Substitutions in an antibody Fv against a Solimonas SH3b domain-containing protein

A site made mostly of β-strands poses a chemical problem: charged and polar side chains stand beside prolines and aromatic rings, so a binder must cover nonpolar surface without stranding groups that need water or a hydrogen-bond partner. The target here is an SH3b domain-containing protein from Solimonas, and the binder is an antibody Fv. All structures and binding effects are computed estimates that await experimental confirmation.

Target sequence: MKRILWAAVLAGLVLPAQARLPVMIVAPPVVAPPPALMPGPAKTRQATVLRARPQHQSTVEGPVPAGAGLKLQVRQSNRDGAWWYTEYQHYSGWVQESALSQ

Starting Fv: VH: EVQLLESGGGVVQPGGSLRLSCAASGFTISDSSMNWVRQAPGRGLEWVSAISEYAGITYYADSVKGRFTISRDNSKNTLYLQMNSLRAEDTAVYYCAKDEVVYEEYYSNLYIKYWGQGTLVTVSS VL: DIVMTQSPLSLPVTPGEPASISCRSSQSLVRLSGYNNLDWYLQKPGQSPQLLIYLASNRASGVPDRFSGSGSGTDFTLKISRVEAEDVGVYYCMQSRRHPHTFGQGTRLEIK

Structure prediction before any mutation:
């Protein structure tokens, strides 16, 4: 919550000079993004759920057991992670990519 | 052999409550998606509620949401429908129904295959 | 909610003649698998509903081969190639593609 910001004003740079350094301060890790799964066949690694929206707090549409086969349609990525739209039994919804394998 | 036997129907006043039971045999009730479907006298079928296998996630038709509660007791292999705040339009034969699964490697589908005999609920003043 | 519309609602048939019942959904019922979540039930007089066809075109165990289902997406048909007296009752289509599951209004088949 504490904002780590150092606003510098141009003329009277008072300050937090760090507008220039935010990239350095965040030091973006030389993090290669993990390989995304592809649309198509996948299985769940563990029991999970399909959700109405690609968000941790959205309504659960239905359960999916571990080892269930799914066909992934559309991917969305947001602050809650990566999600895939799919179907299981008569449920449709978003499953977390972290619960899947190909 | 899959069998479903509903009970608990009867006559009740508007605003009253009733609990329906569905005794299941030939399968483990927690391993199946289960449904309640009703039919008002002389009318068509209306899906009322469902409970999923395992996690027991529940679903309701808008007409009963907030008044009815589906549940199961795995030790008795029995499905329940608790009906509160009953109204005249809730008068119907209530059927317990079991889904069957079609599995393919990366797909599964459900369809209602087994039905009980039904139990009559009459809501009348 | 997905609205299911059946036609006709009343179907008098001479024994031995074919019968056809239409079911239309307000939204597509097709799944990723290619299956359609559309099932057909028969309710004979005084009885519980019984499954005839599941997933649009699959005959349930014990259902005579004179019953067949077809269609995809939003338009589905149940056909009876030669109606018999025991086929009397009300036929319902039902979608299970989404909650709430919904039924058509029913088609009453009667022998003339």
């Amino acid at each position: 919550m504490k904002r780590i910001l150092w606003a510098a004003v141009l003329a009277g740079l008072v300050l937090p000079a760090q507008a220039r350094l935010p990239v350095m301060i965040v030091a973006p890790p030389v993090v290669a993004p993990p390989p995304a799964l592809m649309p198509g066949p996948a299985k769940t690694r563990q029991a999970t759920v399909l959700r109405a929206r690609p968000q941790h707090q959205s309504t659960v549409e239905g359960p999916v057991p571990a080892g269930a086969g799914l066909k992934l349609q559309v991917r969305q990525s947001n602050r809650d992670g990566a999600w895939w739209y799919t179907e299981y039994q008569h449920y449709s919804g978003w499953v977390q990519e972290s619960a899947l394998s190909q | 052999e899959v069998q479903l036997l509903e009970s608990g129907g009867g006559v009740v006043q508007p605003g009253g409550s009733l609990r329906l039971s569905c005794a299941a045999s030939g399968f483990t009730i927690s391993d199946s998606s289960m449904n309640w479907v009703r039919q008002a006298p002389g009318r068509g079928l209306e899906w009322v509620s469902a409970i999923s296998e395992y996690a027991g996630i529940t679903y309701y038709a808008d007409s009963v949401k907030g008044r009815f509660t589906i549940s199961r007791d795995n030790s008795k292999n029995t499905l329940y429908l608790q009906m509160n705040s009953l109204r005249a339009e809730d008068t119907a034969v209530y059927y317990c129904a079991k889904d069957e699964v079609v599995y393919e490697e990366y797909y599964s589908n459900l369809y209602i295959k087994y039905w009980g005999q039904g139990t009559l609920v009459t809501v009348s003043s | 909610d997905i609205v299911m519309t059946q036609s006709p609602l009343s179907l008098p048939v001479t024994p031995g003649e074919p019968a056809s019942i239409s079911c239309r959904s307000s939204q597509s019922l097709v799944r990723l698998s290619g299956y359609n979540n559309l099932d057909w039930y028969l309710q004979k007089p005084g009885q519980s509903p019984q499954l005839l066809i599941y997933l649009a075109s699959n005959r349930a165990s014990g259902v005579p081969d004179r019953f067949s289902g077809s269609g995809s997406g939003t338009d589905f048909t149940l056909k009876i190639s030669r109606v018999e007296a025991e086929d009397v009752g009300v036929y319902y289509c039902m979608q299970s593609r989404r909650h709430p599951h919904t039924f058509g209004q029913g088609t009453r088949l009667e022998i003339k």

Numbering is sequential along each chain. Binder residues are marked VH or VL, and unmarked residues belong to the target. Each variant is compared with the parent sequence, the best design up to that point.

1. VH Y107F + VH N109R alters CDR-H3, where the tyrosine lies against K71 and hydrogen-bonds to it, and the asparagine grazes Q89. The predicted grip on the target neither tightens nor loosens appreciably, and the parent stays. The phenylalanine still meets K71, while the arginine finds no steady partner. The tyrosine's hydrogen bond therefore seems dispensable here.

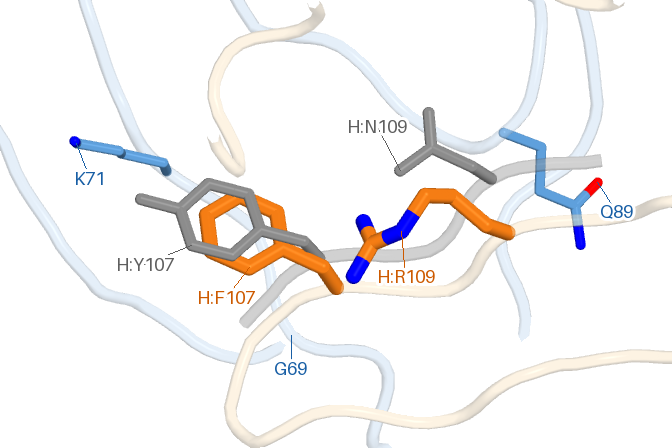
VH Y107F + VH N109R near target G69, K71 and Q89, with old side chains gray, new ones orange and target residues blue. Only one of the repeated predictions is pictured each time, with dashes for its possible hydrogen bonds; the text follows the consensus of the predictions, so the two can differ.

2. VL R31Y + VL R97F replaces two arginines that form salt bridges with E87 and hydrogen-bond to the Q89 backbone and S92, respectively. The pair is predicted to impair binding. No reliable bound arrangement emerges, plausibly because neither aromatic ring can balance the glutamate's charge.

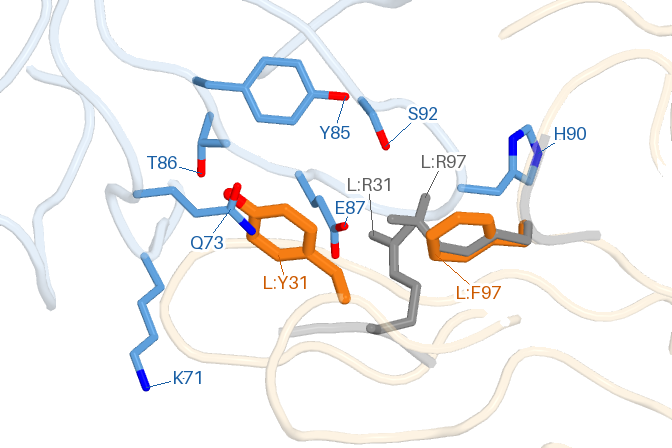
VL R31Y + VL R97F, overlaid on the parent's pose, near E87, H90 and S92.

3. VH V101A + VH L110Y + VL R98M changes a valine grazing Q89, a leucine resting on Q89 and H90, and an arginine brushing Y85 and S92. For this variant, predicted binding is lower. Its placement is uncertain, so contacts cannot explain the loss.

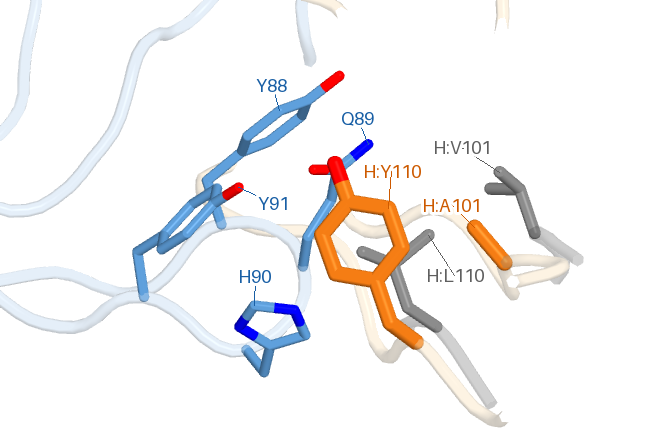
VH L110Y + VH V101A, overlaid on the parent's pose, near Y88, Q89 and H90.

4. VH S33I + VH Y106S + VH L110I changes a serine at the edge of H90, a tyrosine covering P41, A42, K43 and G69, and the same leucine. Should these substitutions be made, recognition is expected to deteriorate. The complex is poorly defined. Serine may cover too little of the tyrosine's patch, although either isoleucine could share the blame.

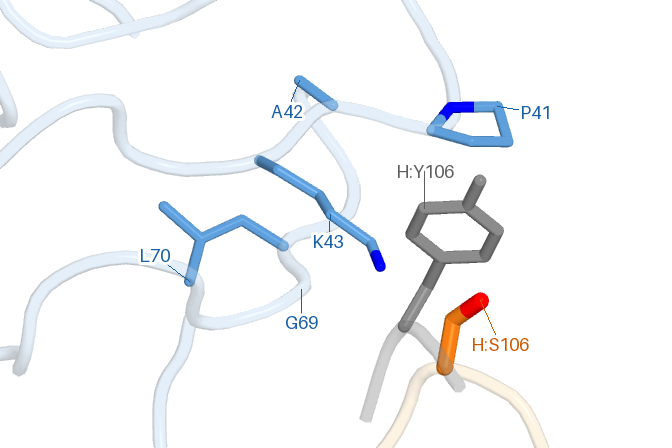
VH Y106S, overlaid on the parent's pose, near P41, A42, K43 and G69.

5. VH Y106I + VL R97K replaces that tyrosine and the arginine linked to E87 and S92. The modelled grip tightens greatly, and this variant becomes the parent. The isoleucine contacts K43 and G69, while the lysine only skims E87, Q89 and H90. VH Y107 loses its hydrogen bond but spreads onto G69 and L70, and VH S108 trades its bonds to the Q89 backbone for another hydrogen bond to that residue. A smaller nonpolar side chain may let the neighboring ring settle against the strand, though the substitutions are not separated.

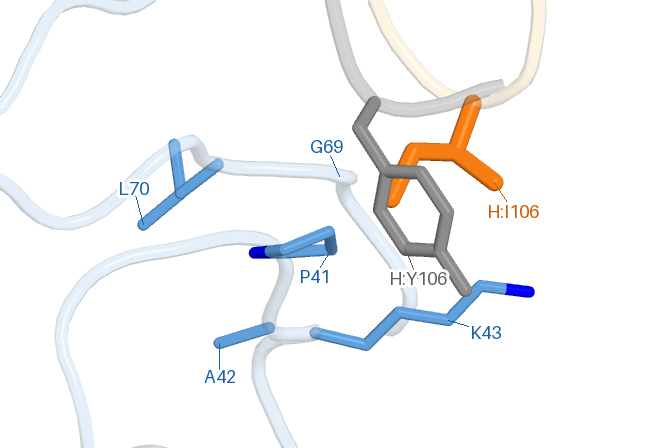
VH Y106I near P41, K43, G69 and L70.

6. VH I106D + VH N109D + VH L110F alters the isoleucine on K43 and G69, an asparagine without steady contact, and the leucine on Q89 and H90. The combination is predicted to impair binding severely. No dependable complex is found. Despite the nearby K43, aspartate may be costly to strip of water where a hydrocarbon previously lay.

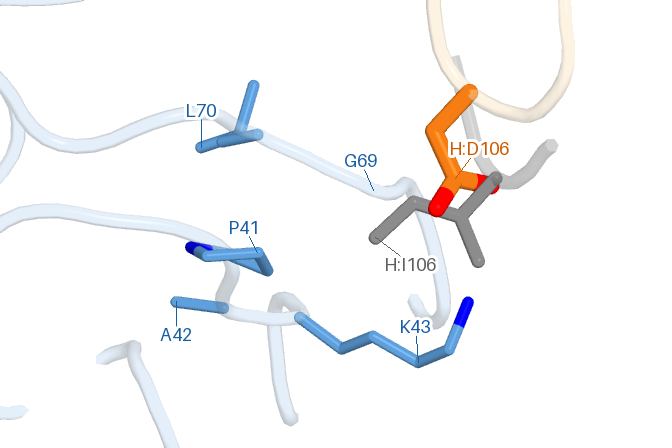
VH I106D near P41, K43 and G69.

7. VH I106H + VH Y107Q + VL K97H replaces the two CDR-H3 residues that together cover K43 and G69 to K71, along with the loosely engaged lysine. For this variant, computed binding is far lower. Its position is unresolved, but the more polar replacements plausibly weaken the nonpolar patch.

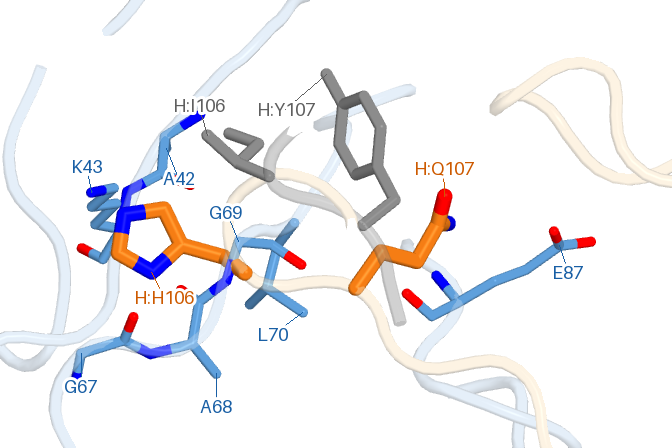
VH Y107Q + VH I106H, overlaid on the parent's pose, near K43, G69 and L70.

8. VH S52T + VH I106Y + VL L32F changes a serine on P63, the isoleucine on K43 and G69, and a leucine against K71, Q73, T86 and E87. With these substitutions, recognition is predicted to deteriorate sharply. The threonine keeps P63, and the phenylalanine reaches Y85. The restored tyrosine covers P41 and A42 again, but VH Y107 loses G69, L70 and K71, suggesting that the adjacent tyrosines compete for room.

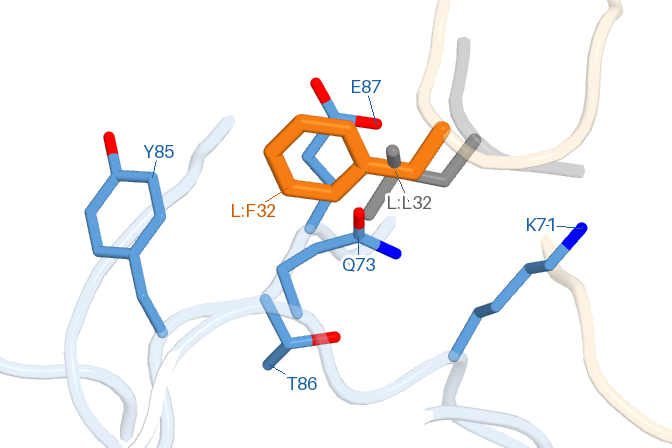
VL L32F near K71, Q73, Y85, T86 and E87.

9. VH I106Y + VH N109D replaces the same isoleucine and the unengaged asparagine. The predicted grip loosens. The aspartate merely brushes Q89, while the tyrosine spans P41, A42, K43, G69 and K71. VH Y107 again loses its three contacts, and a regained backbone hydrogen bond between VH S108 and Q89 apparently fails to compensate. One residue's broader reach can come at its neighbor's expense.

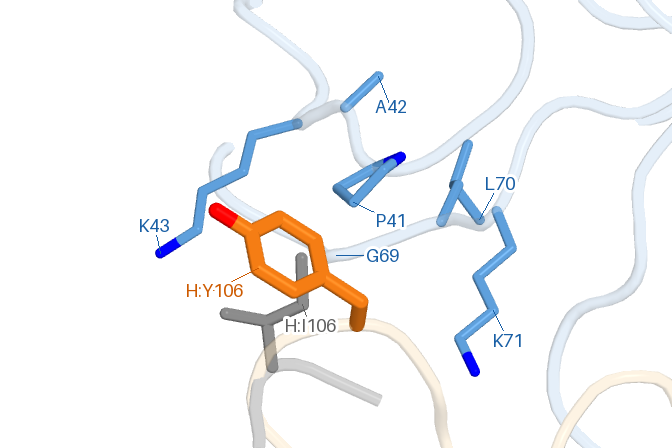
VH I106Y near P41, A42, K43, G69 and K71.

10. VL L32F + VL H101D changes the leucine against K71, Q73, T86 and E87, and a histidine resting on H90. The pair is predicted to improve binding, and it is carried forward. The phenylalanine keeps those contacts and the backbone hydrogen bond to E87 while adding Y85, whereas the aspartate scarcely meets H90. A broad ring may suit this stretch of strand, which would point to the VH substitutions as the trouble in variant 8.

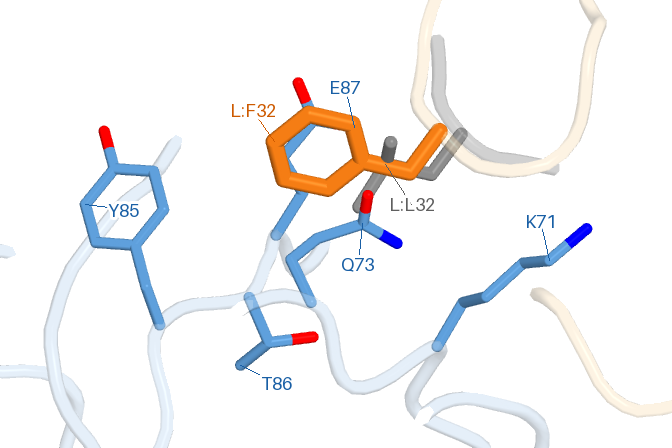
VL L32F beside K71, Q73, Y85 and E87.

11. VH S52T + VH N109R + VL H99L alters the serine on P63, the unengaged asparagine and a histidine against H90. For this variant, modelled binding is much lower. Threonine and leucine retain the old contacts and arginine makes none that last, but the VL S96 backbone loses its hydrogen bond to H90. That loss may contribute, although the contacts hardly explain so large a drop.

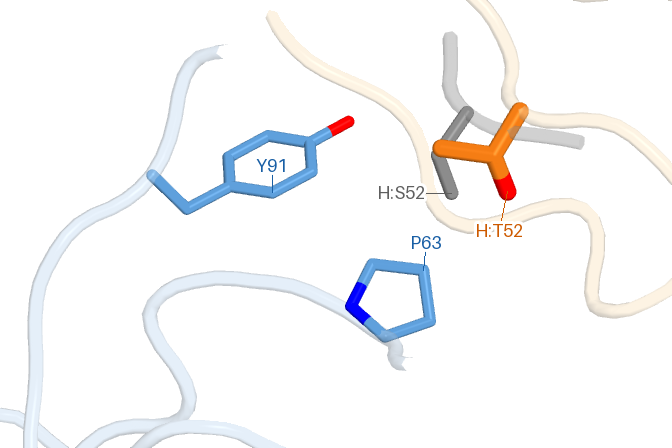
VH S52T near P63 and Y91.

12. VH Y54F + VH A55E + VH I57L changes CDR-H2, where the tyrosine has no steady contact, the alanine touches P63, and the isoleucine covers V60, G62 and P63. Should all three be made, recognition is expected to improve, so they enter the parent. The phenylalanine nestles against P63, P65 and Y88, the leucine keeps only P63, and the glutamate makes no steady contact. VH E53 recovers a hydrogen bond to Q89, while VH Y59 loses its hold on E61 and Y91, and VH L110 leaves H90. Burying a nonpolar ring among prolines and a tyrosine plausibly outweighs these losses.

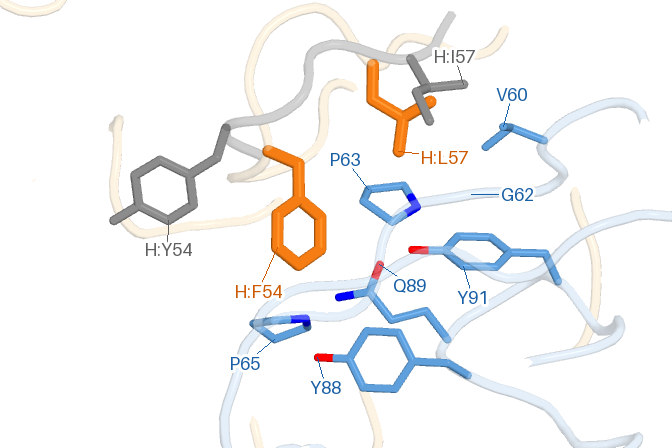
VH Y54F + VH I57L near V60, P63, P65 and Y88.

13. VH Y107F + VL K97R + VL D101H replaces the tyrosine on G69, L70 and K71, the lysine skimming E87, and the aspartate at the edge of H90. The computed grip loosens. Yet the phenylalanine adds P41, the arginine restores its E87 salt bridge, and both the histidine and VH L110 rest on H90. These contacts do not explain the decline, and they show that a salt bridge guarantees no net gain.

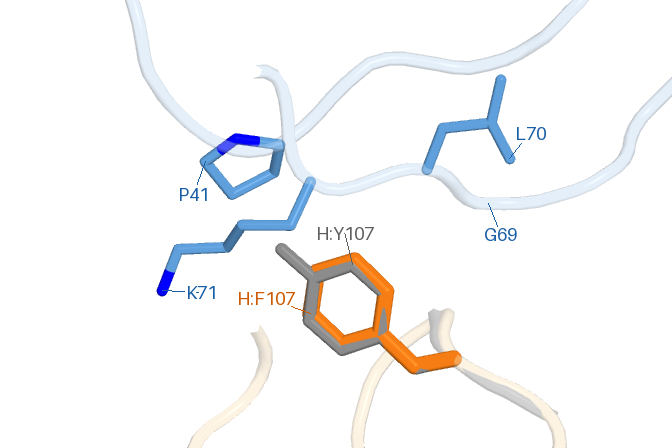
VH Y107F near P41, G69, L70 and K71.

14. VH Y59L + VH S108P replaces residues that only graze Y91 and Y88, respectively. The pair is expected to impair binding greatly. The leucine has no steady partner, while the proline leans on Y88. Proline removes an amide hydrogen and restricts the backbone, so it may distort CDR-H3.

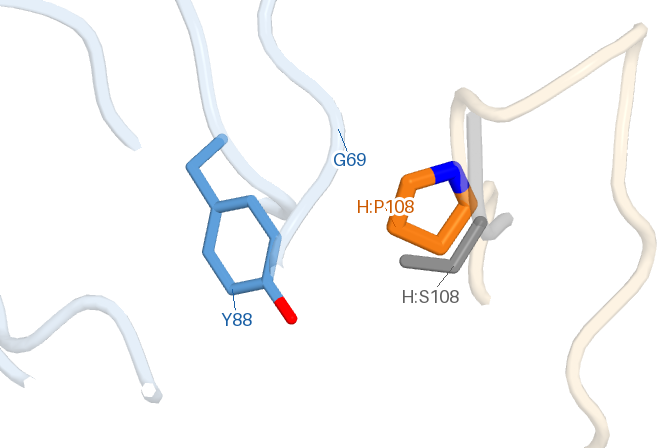
VH S108P near G69 and Y88.

15. VH I106W + VL S33Q changes the isoleucine, now on P41, K43 and G69, and a serine brushing K71 and E87. For this variant, predicted binding is far lower. No convincing complex forms in the model. Tryptophan may crowd VH Y107, as tyrosine seems to, though the glutamine could also interfere.

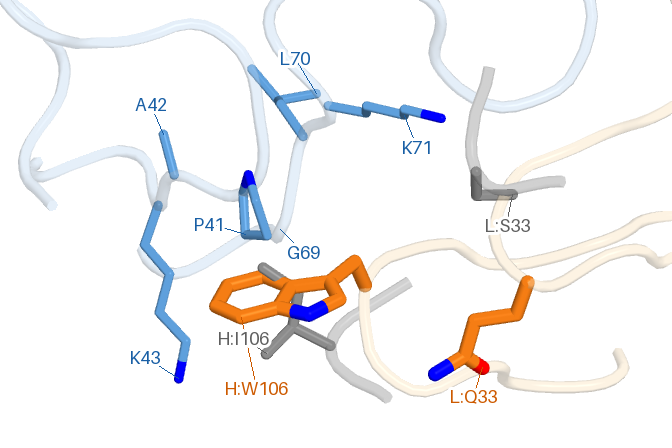
VH I106W + VL S33Q near P41, K43, G69 and K71.

16. VH L110Q + VL H99L replaces the leucine on Q89 and the histidine on H90. With both substitutions, recognition is expected to deteriorate markedly. The binding geometry is uncertain, but disturbing both contacts with this target loop may leave it poorly held.

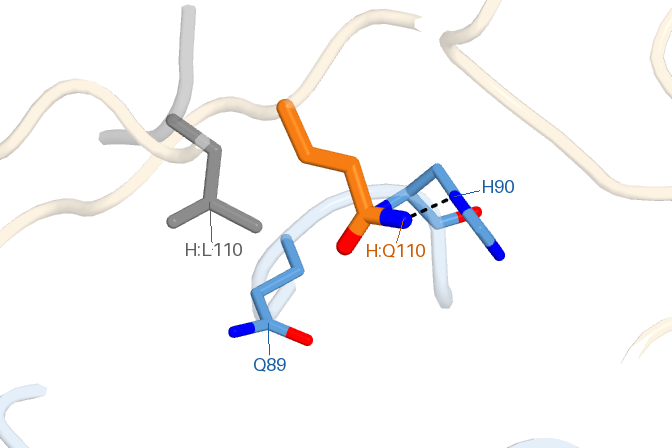
VH L110Q near Q89 and H90.

The best design is variant 12, which carries VH Y54F + VH A55E + VH I57L + VH Y106I + VL L32F + VL R97K + VL H101D. Its interface is modelled with confidence, and its predicted binding is far better than that of the starting Fv.

Final Fv: VH: EVQLLESGGGVVQPGGSLRLSCAASGFTISDSSMNWVRQAPGRGLEWVSAISEFEGLTYYADSVKGRFTISRDNSKNTLYLQMNSLRAEDTAVYYCAKDEVVYEEIYSNLYIKYWGQGTLVTVSS VL: DIVMTQSPLSLPVTPGEPASISCRSSQSLVRFSGYNNLDWYLQKPGQSPQLLIYLASNRASGVPDRFSGSGSGTDFTLKISRVEAEDVGVYYCMQSKRHPDTFGQGTRLEIK

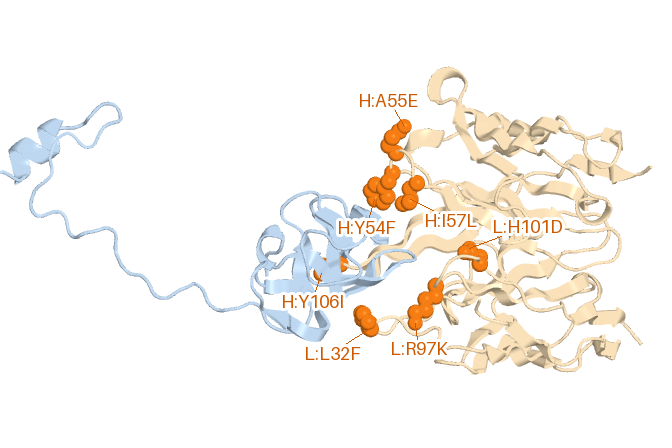
The final complex, with the target pale blue, the binder pale orange and side chains that differ from the start as orange spheres.

The predictions favor nonpolar coverage of three patches. Phenylalanine at VH 54 meets P63, P65 and Y88, supported by VH L57. A compact hydrophobic residue at VH 106, beside the ring of VH Y107, covers P41, K43 and G69 to K71. Phenylalanine at VL 32 lies across K71, Q73 and Y85 to E87. Around these patches, VL R31 supplies a positive charge for E87, VH E53 and VH L110 hold Q89, and VL H99 and the VL S96 backbone hold H90.

The predictions disfavor bulky aromatic or polar residues at VH 106, proline at VH 108, threonine at VH 52, replacement of VH L110 or VL H99, and removal of both positive charges beside E87. Because every substitution is tested in combination, these preferences remain inferences about individual positions.